Sixteen rounds of edits to a nanobody against a Myroides pelagicus protein

Our target is the saccharopine dehydrogenase NADP binding domain-containing protein from Myroides pelagicus, possibly just one domain of it, and the binder is a nanobody. Numbering runs straight along each chain.

Target sequence: MKDNILIIGGYDKVGRIISKHLTAAFAHKVIIAGRNFQKADALASELDHKAIAYSLDISNCTDIALLDKTKLVIMCIDQKDTAFAKLCIQKQVLYLDITANDLFIEQMALLDQEAIDN

Starting nanobody: EVQLVESGGGLVQPGGSLRLSCAASGVTSDIAISGWFRQAPGKGREFVATHFSILGAGRTNYADSVKGRFTISRDNAGNSVYLQMNSLRAEDTAVYYCLFITAGYTPSDLSRRYWGQGTQVTVSS

This is the structural model for those sequences.
Amino acid sequence: MKDNILIIGGYDKVGRIISKHLTAAFAHKVIIAGRNFQKADALASELDHKAIAYSLDISNCTDIALLDKTKLVIMCIDQKDTAFAKLCIQKQVLYLDITANDLFIEQMALLDQEAIDN
Amino acid sequence: EVQLVESGGGLVQPGGSLRLSCAASGVTSDIAISGWFRQAPGKGREFVATHFSILGAGRTNYADSVKGRFTISRDNAGNSVYLQMNSLRAEDTAVYYCLFITAGYTPSDLSRRYWGQGTQVTVSS
């Protein structure tokens, strides 16, 4: 029953673009997460609530239940340690970390978003 | 051990075509993002094209300078990425690099960024 896509930092820059793209492909399965719930909720509202806003601070690796329903984590913010990634491994969650490539990925995703908008 | 091998570069006249290939070996994780970058002499590495393939949801993106002339594609297995370059111009002369970013389940398979060694494309009369 692992069906959700959890996007950590999914409301800023590159994460925002990925959230929009995957929500279009996987309605009601994308969770836009991070420390700023208001930004996550604003994006979810922009997407007609086809994505779910979620407050999550990965420095406090306490929410194991969310990962039980998660197929893929996309990490869009810098991490200071490996604790969250280890939890993803423990829960057999597919893990994609794009933080080291923020500028590169942002350039790619912005070009794609312009094509969608036009 | 993961290795990326580019091929298909060479010398071509303006208006000509080349097809670049990048084959990944030793990859045990899903390749979620693949792409092509290029570097002309004395310049920084610049974006050319990408293919996102996240849970079957794929998208392609291109730099404005190559739109309509270049096409990125992947094979069915997803371990090779291609760049079809048509209507080549002198400004396309560069070393072309492929890039793979993986997603994974285990410590050895955690997300990794892999670059190829580069293949030279020269467009000259």
């Amino acid at each position: 029953m692992k069906d959700n896509i959890l996007i950590i930092g999914g409301y800023d820059k590159v994460g925002r673009i990925i959230s929009k793209h995957l929500t279009a492909a996987f309605a009601h399965k994308v969770i836009i997460a991070g420390r700023n719930f208001q930004k996550a909720d604003a994006l979810a509202s922009e997407l007609d609530h086809k994505a779910i806003a979620y407050s999550l601070d990965i420095s406090n690796c306490t929410d194991i239940a969310l990962l039980d329903k998660t197929k893929l984590v996309i990490m869009c913010i810098d991490q200071k340690d490996t604790a969250f990634a280890k939890l993803c491994i423990q829960k057999q969650v597919l893990y994609l970390d794009i933080t080291a490539n923020d500028l590169f990925i942002e350039q790619m995703a912005l070009l794609d978003q312009e094509a969608i908008d036009n | 051990e993961v290795q990326l091998v580019e091929s298909g570069g060479g010398l071509v006249q303006p208006g000509g075509s080349l097809r670049l290939s990048c084959a990944a070996s030793g990859v045990t994780s899903d390749i979620a993002i693949s792409g092509w970058f290029r570097q002309a002499p004395g310049k920084g590495r610049e974006f050319v094209a990408t293919h996102f393939s996240i849970l079957g949801a794929g998208r392609t993106n291109y730099a404005d300078s190559v739109k309509g002339r270049f096409t990125i594609s992947r094979d069915n297995a997803g371990n090779s990425v291609y760049l079809q370059m048509n209507s080549l111009r002198a400004e396309d002369t560069a070393v072309y690099y492929c890039l793979f970013i993986t997603a994974g389940y285990t410590p050895s398979d955690l997300s990794r960024r892999y670059w190829g060694q580069g293949t030279q494309v020269t467009v000259s009369s």

Every structure and every effect on binding I describe comes out of a prediction model; none of it has been measured at the bench.

The first mutant is R59K + L110W + S111F. With these swaps in place, the binder is predicted to underperform the starting design, so the start remains the working design. There, R59 forms a salt bridge with target D112 and packs against H21, L110 rests on I89, and the S111 side chain hydrogen-bonds to the backbone of D97 while touching L96. The mutant gives no reliable pose, so we can't see what replaces those contacts. One plausible factor is that phenylalanine at 111 is much bulkier than serine and its side chain can't hydrogen-bond. With three swaps together, none can be blamed alone.

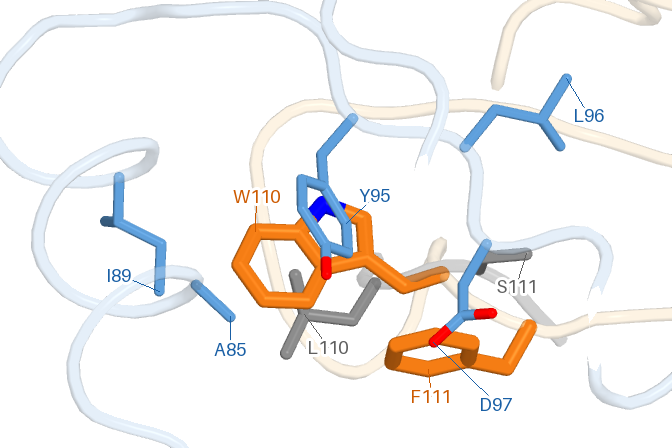
Close-up of L110W and S111F, with the old side chains in gray, the new ones in orange and target residues A85, I89, Y95, L96 and D97 in blue. These views use one predicted model apiece and draw its polar contacts as dashes; the text follows the consensus of the predictions, so the two can differ.

Next, I54V + T106K: predicted affinity, about flat. The working design stays as it is. I54 in the binder sits against target L22 and I74; V54 leans on L72 instead. Position 106 only grazes I89, as threonine or as lysine. The binder also shifts, and the salt bridge from R59 to D112 disappears, along with contacts from F47 to L111 and T50 to M108. Valine is a little smaller than isoleucine but just as greasy, which may be why this patch tolerates it.

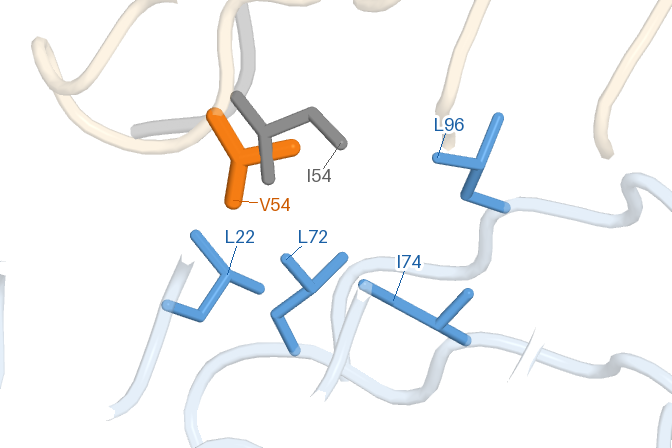
Close-up of I54V beside target residues L22, L72, I74 and L96.

Now we evaluate D30E + A103G + Y105G, which is predicted to hurt binding. We keep the working design. In it, Y105 lies across target Q92, V93 and L94, A103 packs on L94 and L96, and D30 makes only slight contact with L94. The mutant's pose is too uncertain to read. Still, glycine has no side chain, so the two glycine swaps probably give up packing that the tyrosine and alanine supply. The trial doesn't tell us which loss matters more.

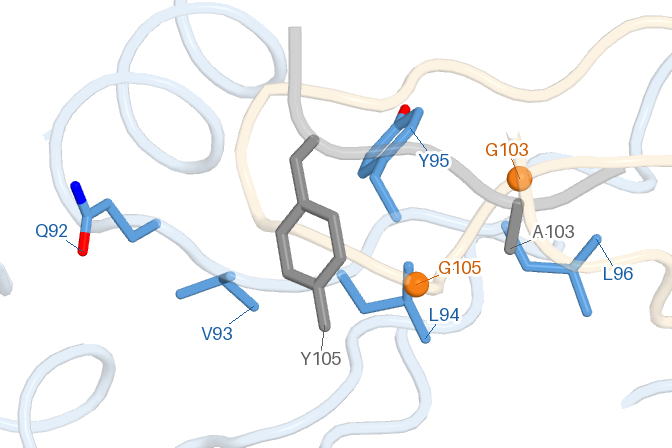
Close-up of A103G and Y105G, the mutant laid onto the earlier design's pose, with target residues Q92, V93, L94, Y95 and L96.

The thing to know about L99I + A103R is that it, too, is predicted to weaken the interaction with the target. The working design is unchanged. Before the swaps, L99 packs on target F104, and A103 fits against L94 and L96. Afterwards there is no dependable pose. My guess is that arginine, long and charged, suits those two leucines poorly where a small alanine sits. L99I is the gentler change, but it isn't tested alone.

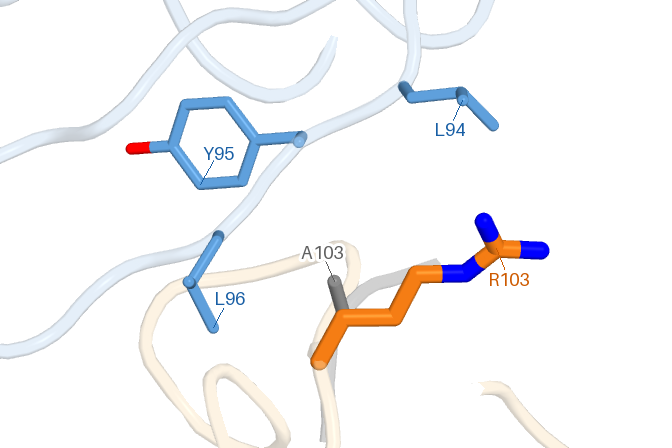
Close-up of A103R, with target residues L94, Y95 and L96.

Once F52W + T106F is introduced, the interaction between binder and target is predicted to strengthen by a large margin. Both swaps are carried forward. F52 packs on target M108; W52 reaches I17 and I18 instead. T106 barely meets I89, while F106 packs on I89, L111 and D112. There is a price: F37 lets go of F104, and T50 loses F104 and M108. The likely gain is aromatic surface, since both new side chains are larger and cover more of the target. How the credit divides between them, we can't say.

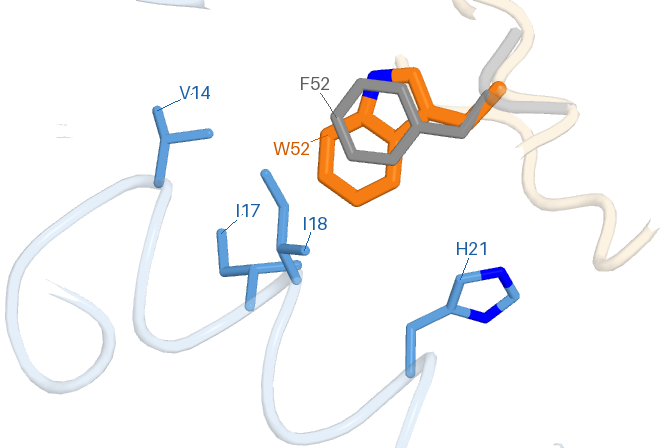
Close-up of F52W, the old binder laid onto the new pose, with target residues V14, I17, I18 and H21.

On that new working design we try I33K + R59Y. With this pair in place, the binder is predicted to fall far short, and we discard it. I33 is only lightly in contact with target I98, and R59 now packs on H21, without the earlier salt bridge. The mutant's pose can't be trusted, so the new contacts are unknown. Putting lysine's charge beside a greasy isoleucine is one possible problem, but R59Y may contribute just as much.

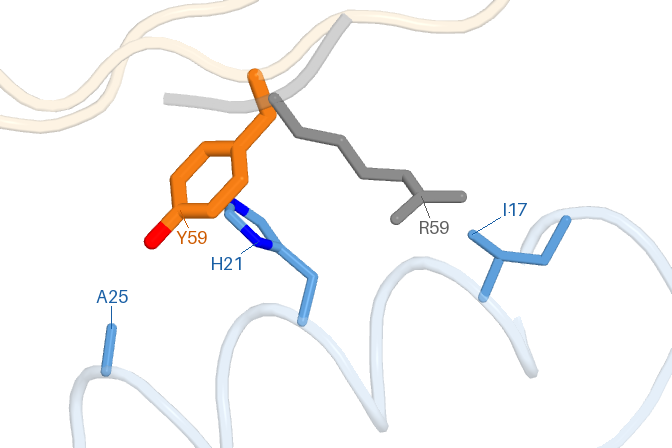
Close-up of R59Y, the mutant laid onto the earlier design's pose, with target residues I17, H21 and A25.

Next mutant, D30I + F106S + R113D: predicted affinity, sharply down. The working design stands. D30 has no steady partner here. F106 packs on target I89, L111 and D112, and R113 packs on A100 while its side chain hydrogen-bonds to the backbone of I98. Again the pose is unclear. Serine is far smaller than phenylalanine, so in this setting F106S probably gives up real packing. Keep this trio in mind, because its effect may depend on what surrounds it.

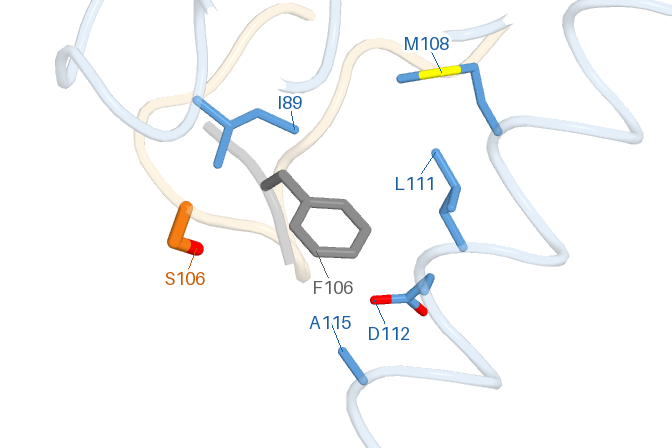
Close-up of F106S, the mutant laid onto the earlier design's pose, with target residues I89, M108, L111, D112 and A115.

We then evaluate G58V + Y105R, which is predicted to help binding. Both swaps join the working design. Position 58 barely meets target H21 before or after. Y105 covers Q92, V93 and L94; R105 keeps Q92 and L94 but drops V93. Elsewhere, F37 regains F104, F47 picks up M108, and the R113 side chain hydrogen-bonds to the backbone of D97, while A57 loses F26. The swapped residues' own contacts don't explain the gain. It may come from the way the whole binder resettles.

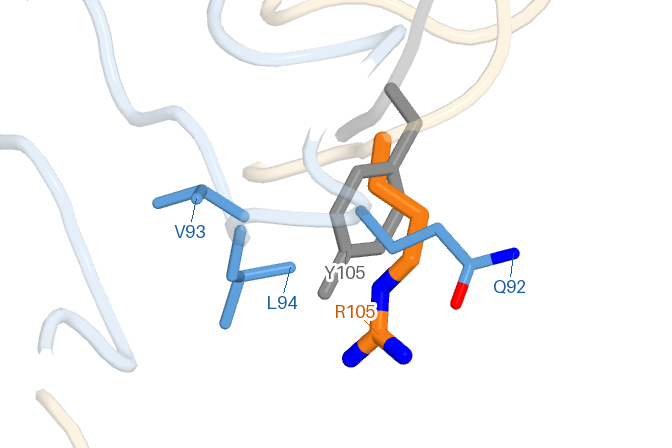
Close-up of Y105R, the old binder laid onto the new pose, with target residues Q92, V93 and L94.

The thing to know about D30I + R113D is that, on this background, it is predicted to weaken the interaction badly. We leave the working design alone. D30 makes slight contact with target L94, and R113 packs on A100 as well as bonding to the D97 backbone. The mutant yields no confident placement for either new side chain, and the known contacts don't account for so large a drop.

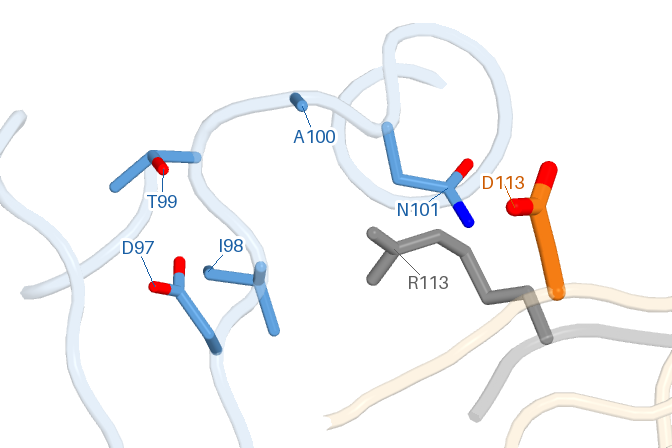
Close-up of R113D, with target residues D97, I98, T99, A100 and N101.

Once V58G + S111L is introduced, the interaction is predicted to weaken greatly. The working design keeps V58 and S111. Position 58 looks the same either way, just grazing H21. At 111 the change is plain: serine packs on target Y95, L96 and D97 and bonds to the D97 backbone, while leucine scarcely meets D97. A32 and I54 also lose L96, though I54 gains I74 and I31 gains L72. Leucine's side chain can't hydrogen-bond, which probably hurts, although V58G is not cleared.

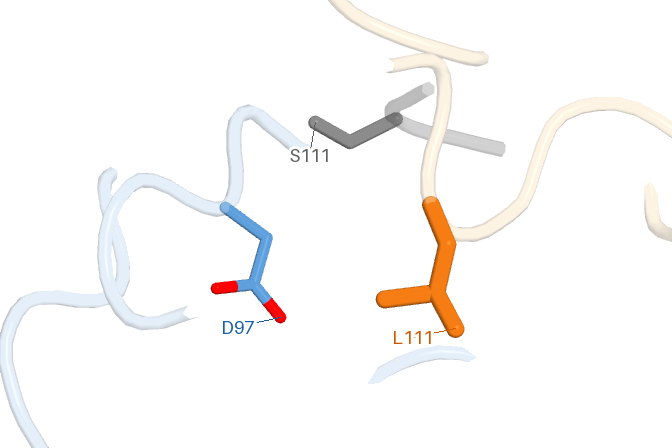
Close-up of S111L, the old binder laid onto the new pose, with target residue D97.

With G104D + S111T in place, the binder is predicted to underperform the working design, which therefore stays. The backbone hydrogen bond between position 104 and target Y95 survives the swap to aspartate. T111, however, has no steady contact at all. A32 and I54 lose L96, and the backbone of A57 loses its hydrogen bond to H21, while I31 gains L72 and I33 gains M108. Threonine keeps serine's hydroxyl but is bulkier, so size may be the obstacle at 111.

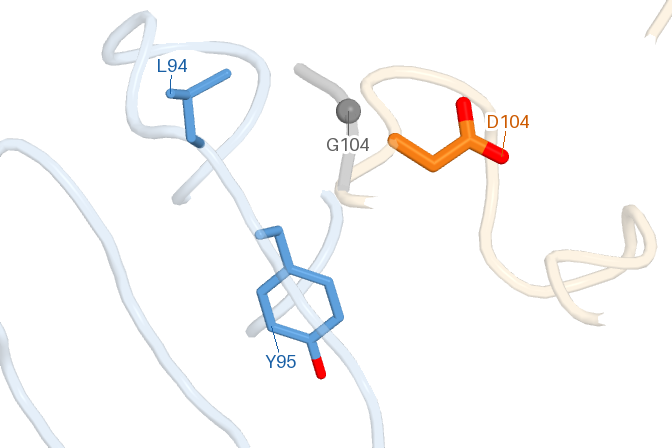
Close-up of G104D, with target residues L94 and Y95.

Next, I54D + L55F + L99Y: predicted affinity, far down. Nothing is carried forward. In the working design, I54 packs on target L22 and L96, L55 fills in against I5, F26, K71 and L72, and L99 meets F104. No reliable pose emerges for the mutant. The harshest change is probably I54D, which sets a negative charge among greasy side chains, but the trial doesn't separate the three.

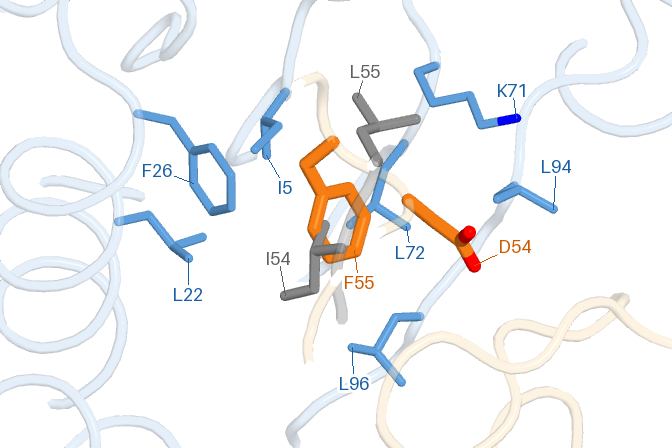
Close-up of I54D and L55F, with target residues I5, L22, F26, K71, L72, L94 and L96.

Now D30I + F106S + R113D returns, evaluated on a background that has V58 and R105. This time it is predicted to help binding, and all three swaps are carried forward. I30 packs on target L94, which D30 only brushes. D113 packs on A100 and N101 and hydrogen-bonds to N101, replacing R113's bond to the D97 backbone. F106 has already drifted to a faint contact with I89, so serine plausibly costs little here. F37 and R45 gain L103, and W52 gains F104. D30I + R113D fails on this same background, so adding F106S makes the difference, at least in the predictions.

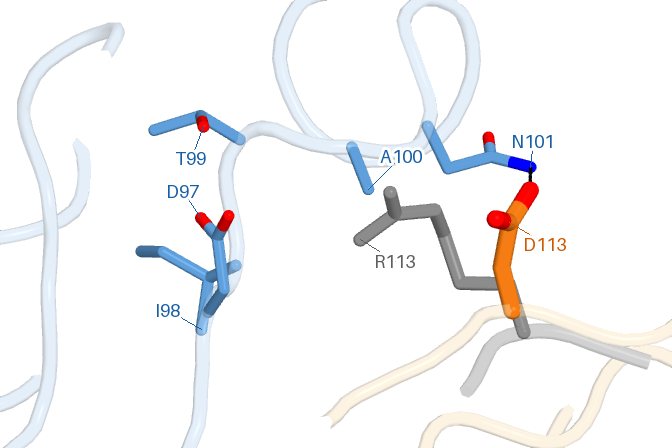
Close-up of R113D, with target residues D97, I98, T99, A100 and N101.

The thing to know about T50S + I101F is that it is predicted to weaken the interaction with the target. The working design holds. T50 packs on target F104 and M108; S50 hardly meets either. F101 actually widens its reach, from F104 alone to I98, N101 and F104, yet D113 stops packing on N101. Serine lacks threonine's methyl group, so thinner packing at 50 may outweigh the aromatic gain at 101.

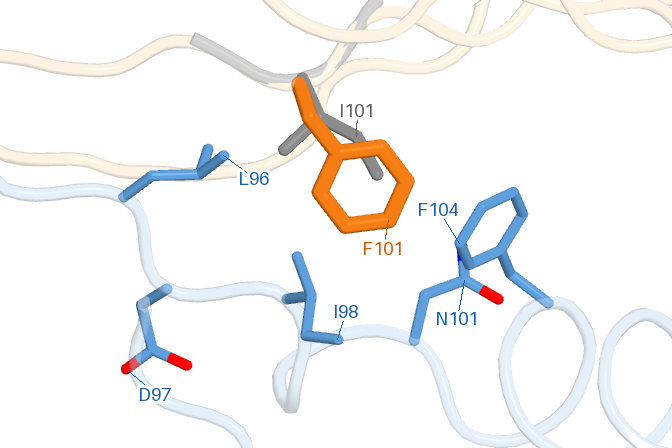
Close-up of I101F, with target residues L96, D97, I98, N101 and F104.

Once I54Y + L99T + D113G is introduced, the interaction is predicted to weaken severely, so the working design is kept. Y54 holds the same target partners as I54: L22, I74 and L96. T99 trades packing on N101 and F104 for a hydrogen bond to N101. G113 barely meets A100 and loses D113's hydrogen bond to N101, as expected without a side chain. W52 also lets go of I17, and A57 loses its backbone bond to H21. The damage may start at 99 or 113, but a tyrosine at 54 isn't cleared.

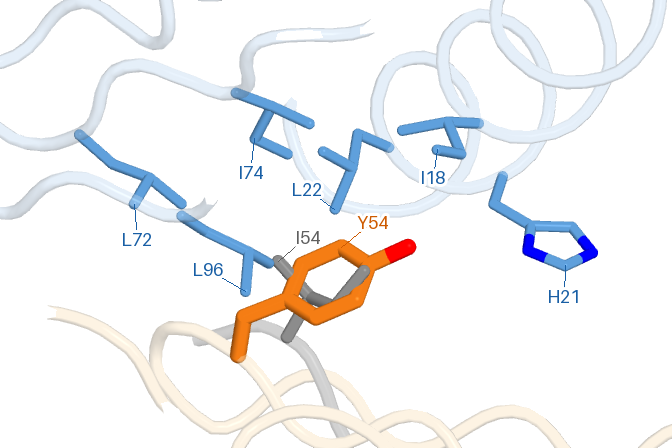
Close-up of I54Y, with target residues I18, H21, L22, L72, I74 and L96.

With I33V + L55F in place, the binder is predicted to underperform, and the working design remains. Both swapped residues keep their target partners: V33 stays on F104, and F55 holds I5, F26, K71 and L72 and even adds L94. The losses are elsewhere, with F47 and T50 leaving M108 and A57 dropping its bond to H21. Contacts at the swapped positions don't explain the result; phenylalanine's extra bulk may disturb its neighbors.

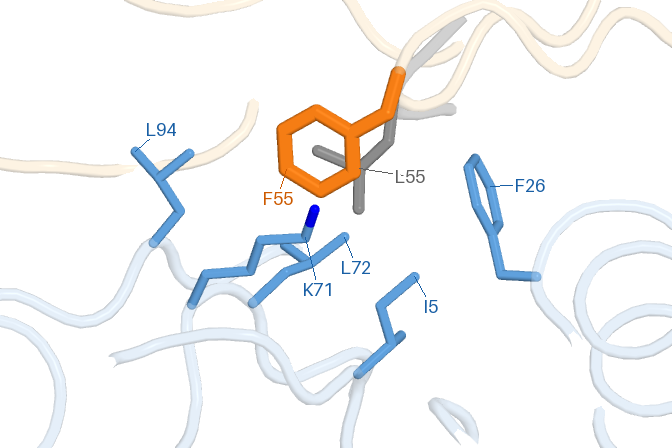
Close-up of L55F, with target residues I5, F26, K71, L72 and L94.

So the best design overall is the one built by three rounds of accepted swaps, and it is predicted to bind far better than the start.

Final nanobody: EVQLVESGGGLVQPGGSLRLSCAASGVTSIIAISGWFRQAPGKGREFVATHWSILGAVRTNYADSVKGRFTISRDNAGNSVYLQMNSLRAEDTAVYYCLFITAGRSPSDLSRDYWGQGTQVTVSS

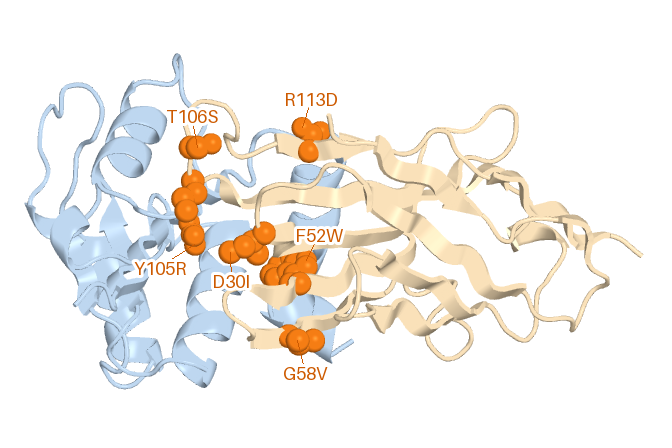
The whole final complex, target in pale blue and binder in pale orange, with the side chains that differ from the start (I30, W52, V58, R105, S106 and D113) as orange spheres.

What does this target want from a binder? The predictions favor greasy side chains at 54, 55 and 99, facing target L22, I74 and L96, then I5, F26 and L72, then F104. Valine passes at 54, but aspartate there is a poor bet, and extra bulk at 55 brings no gain in either trial. A large aromatic at 52 looks valuable against I17, I18, F104 and M108, although it arrives with a partner. Position 111 wants a small serine that can bond to the D97 backbone: phenylalanine, leucine and threonine all do worse, always in company. Keep 103 small beside L96, and keep the backbone bond from 104 to Y95. Threonine at 50 and arginine at 59 are also worth keeping, with less certainty. At 113, aspartate can bond to N101, but its benefit, like that of isoleucine at 30, appears only in the right surroundings. So avoid charge in the greasy patches and bulk at 103 and 111, and retest a failed combination when the background changes.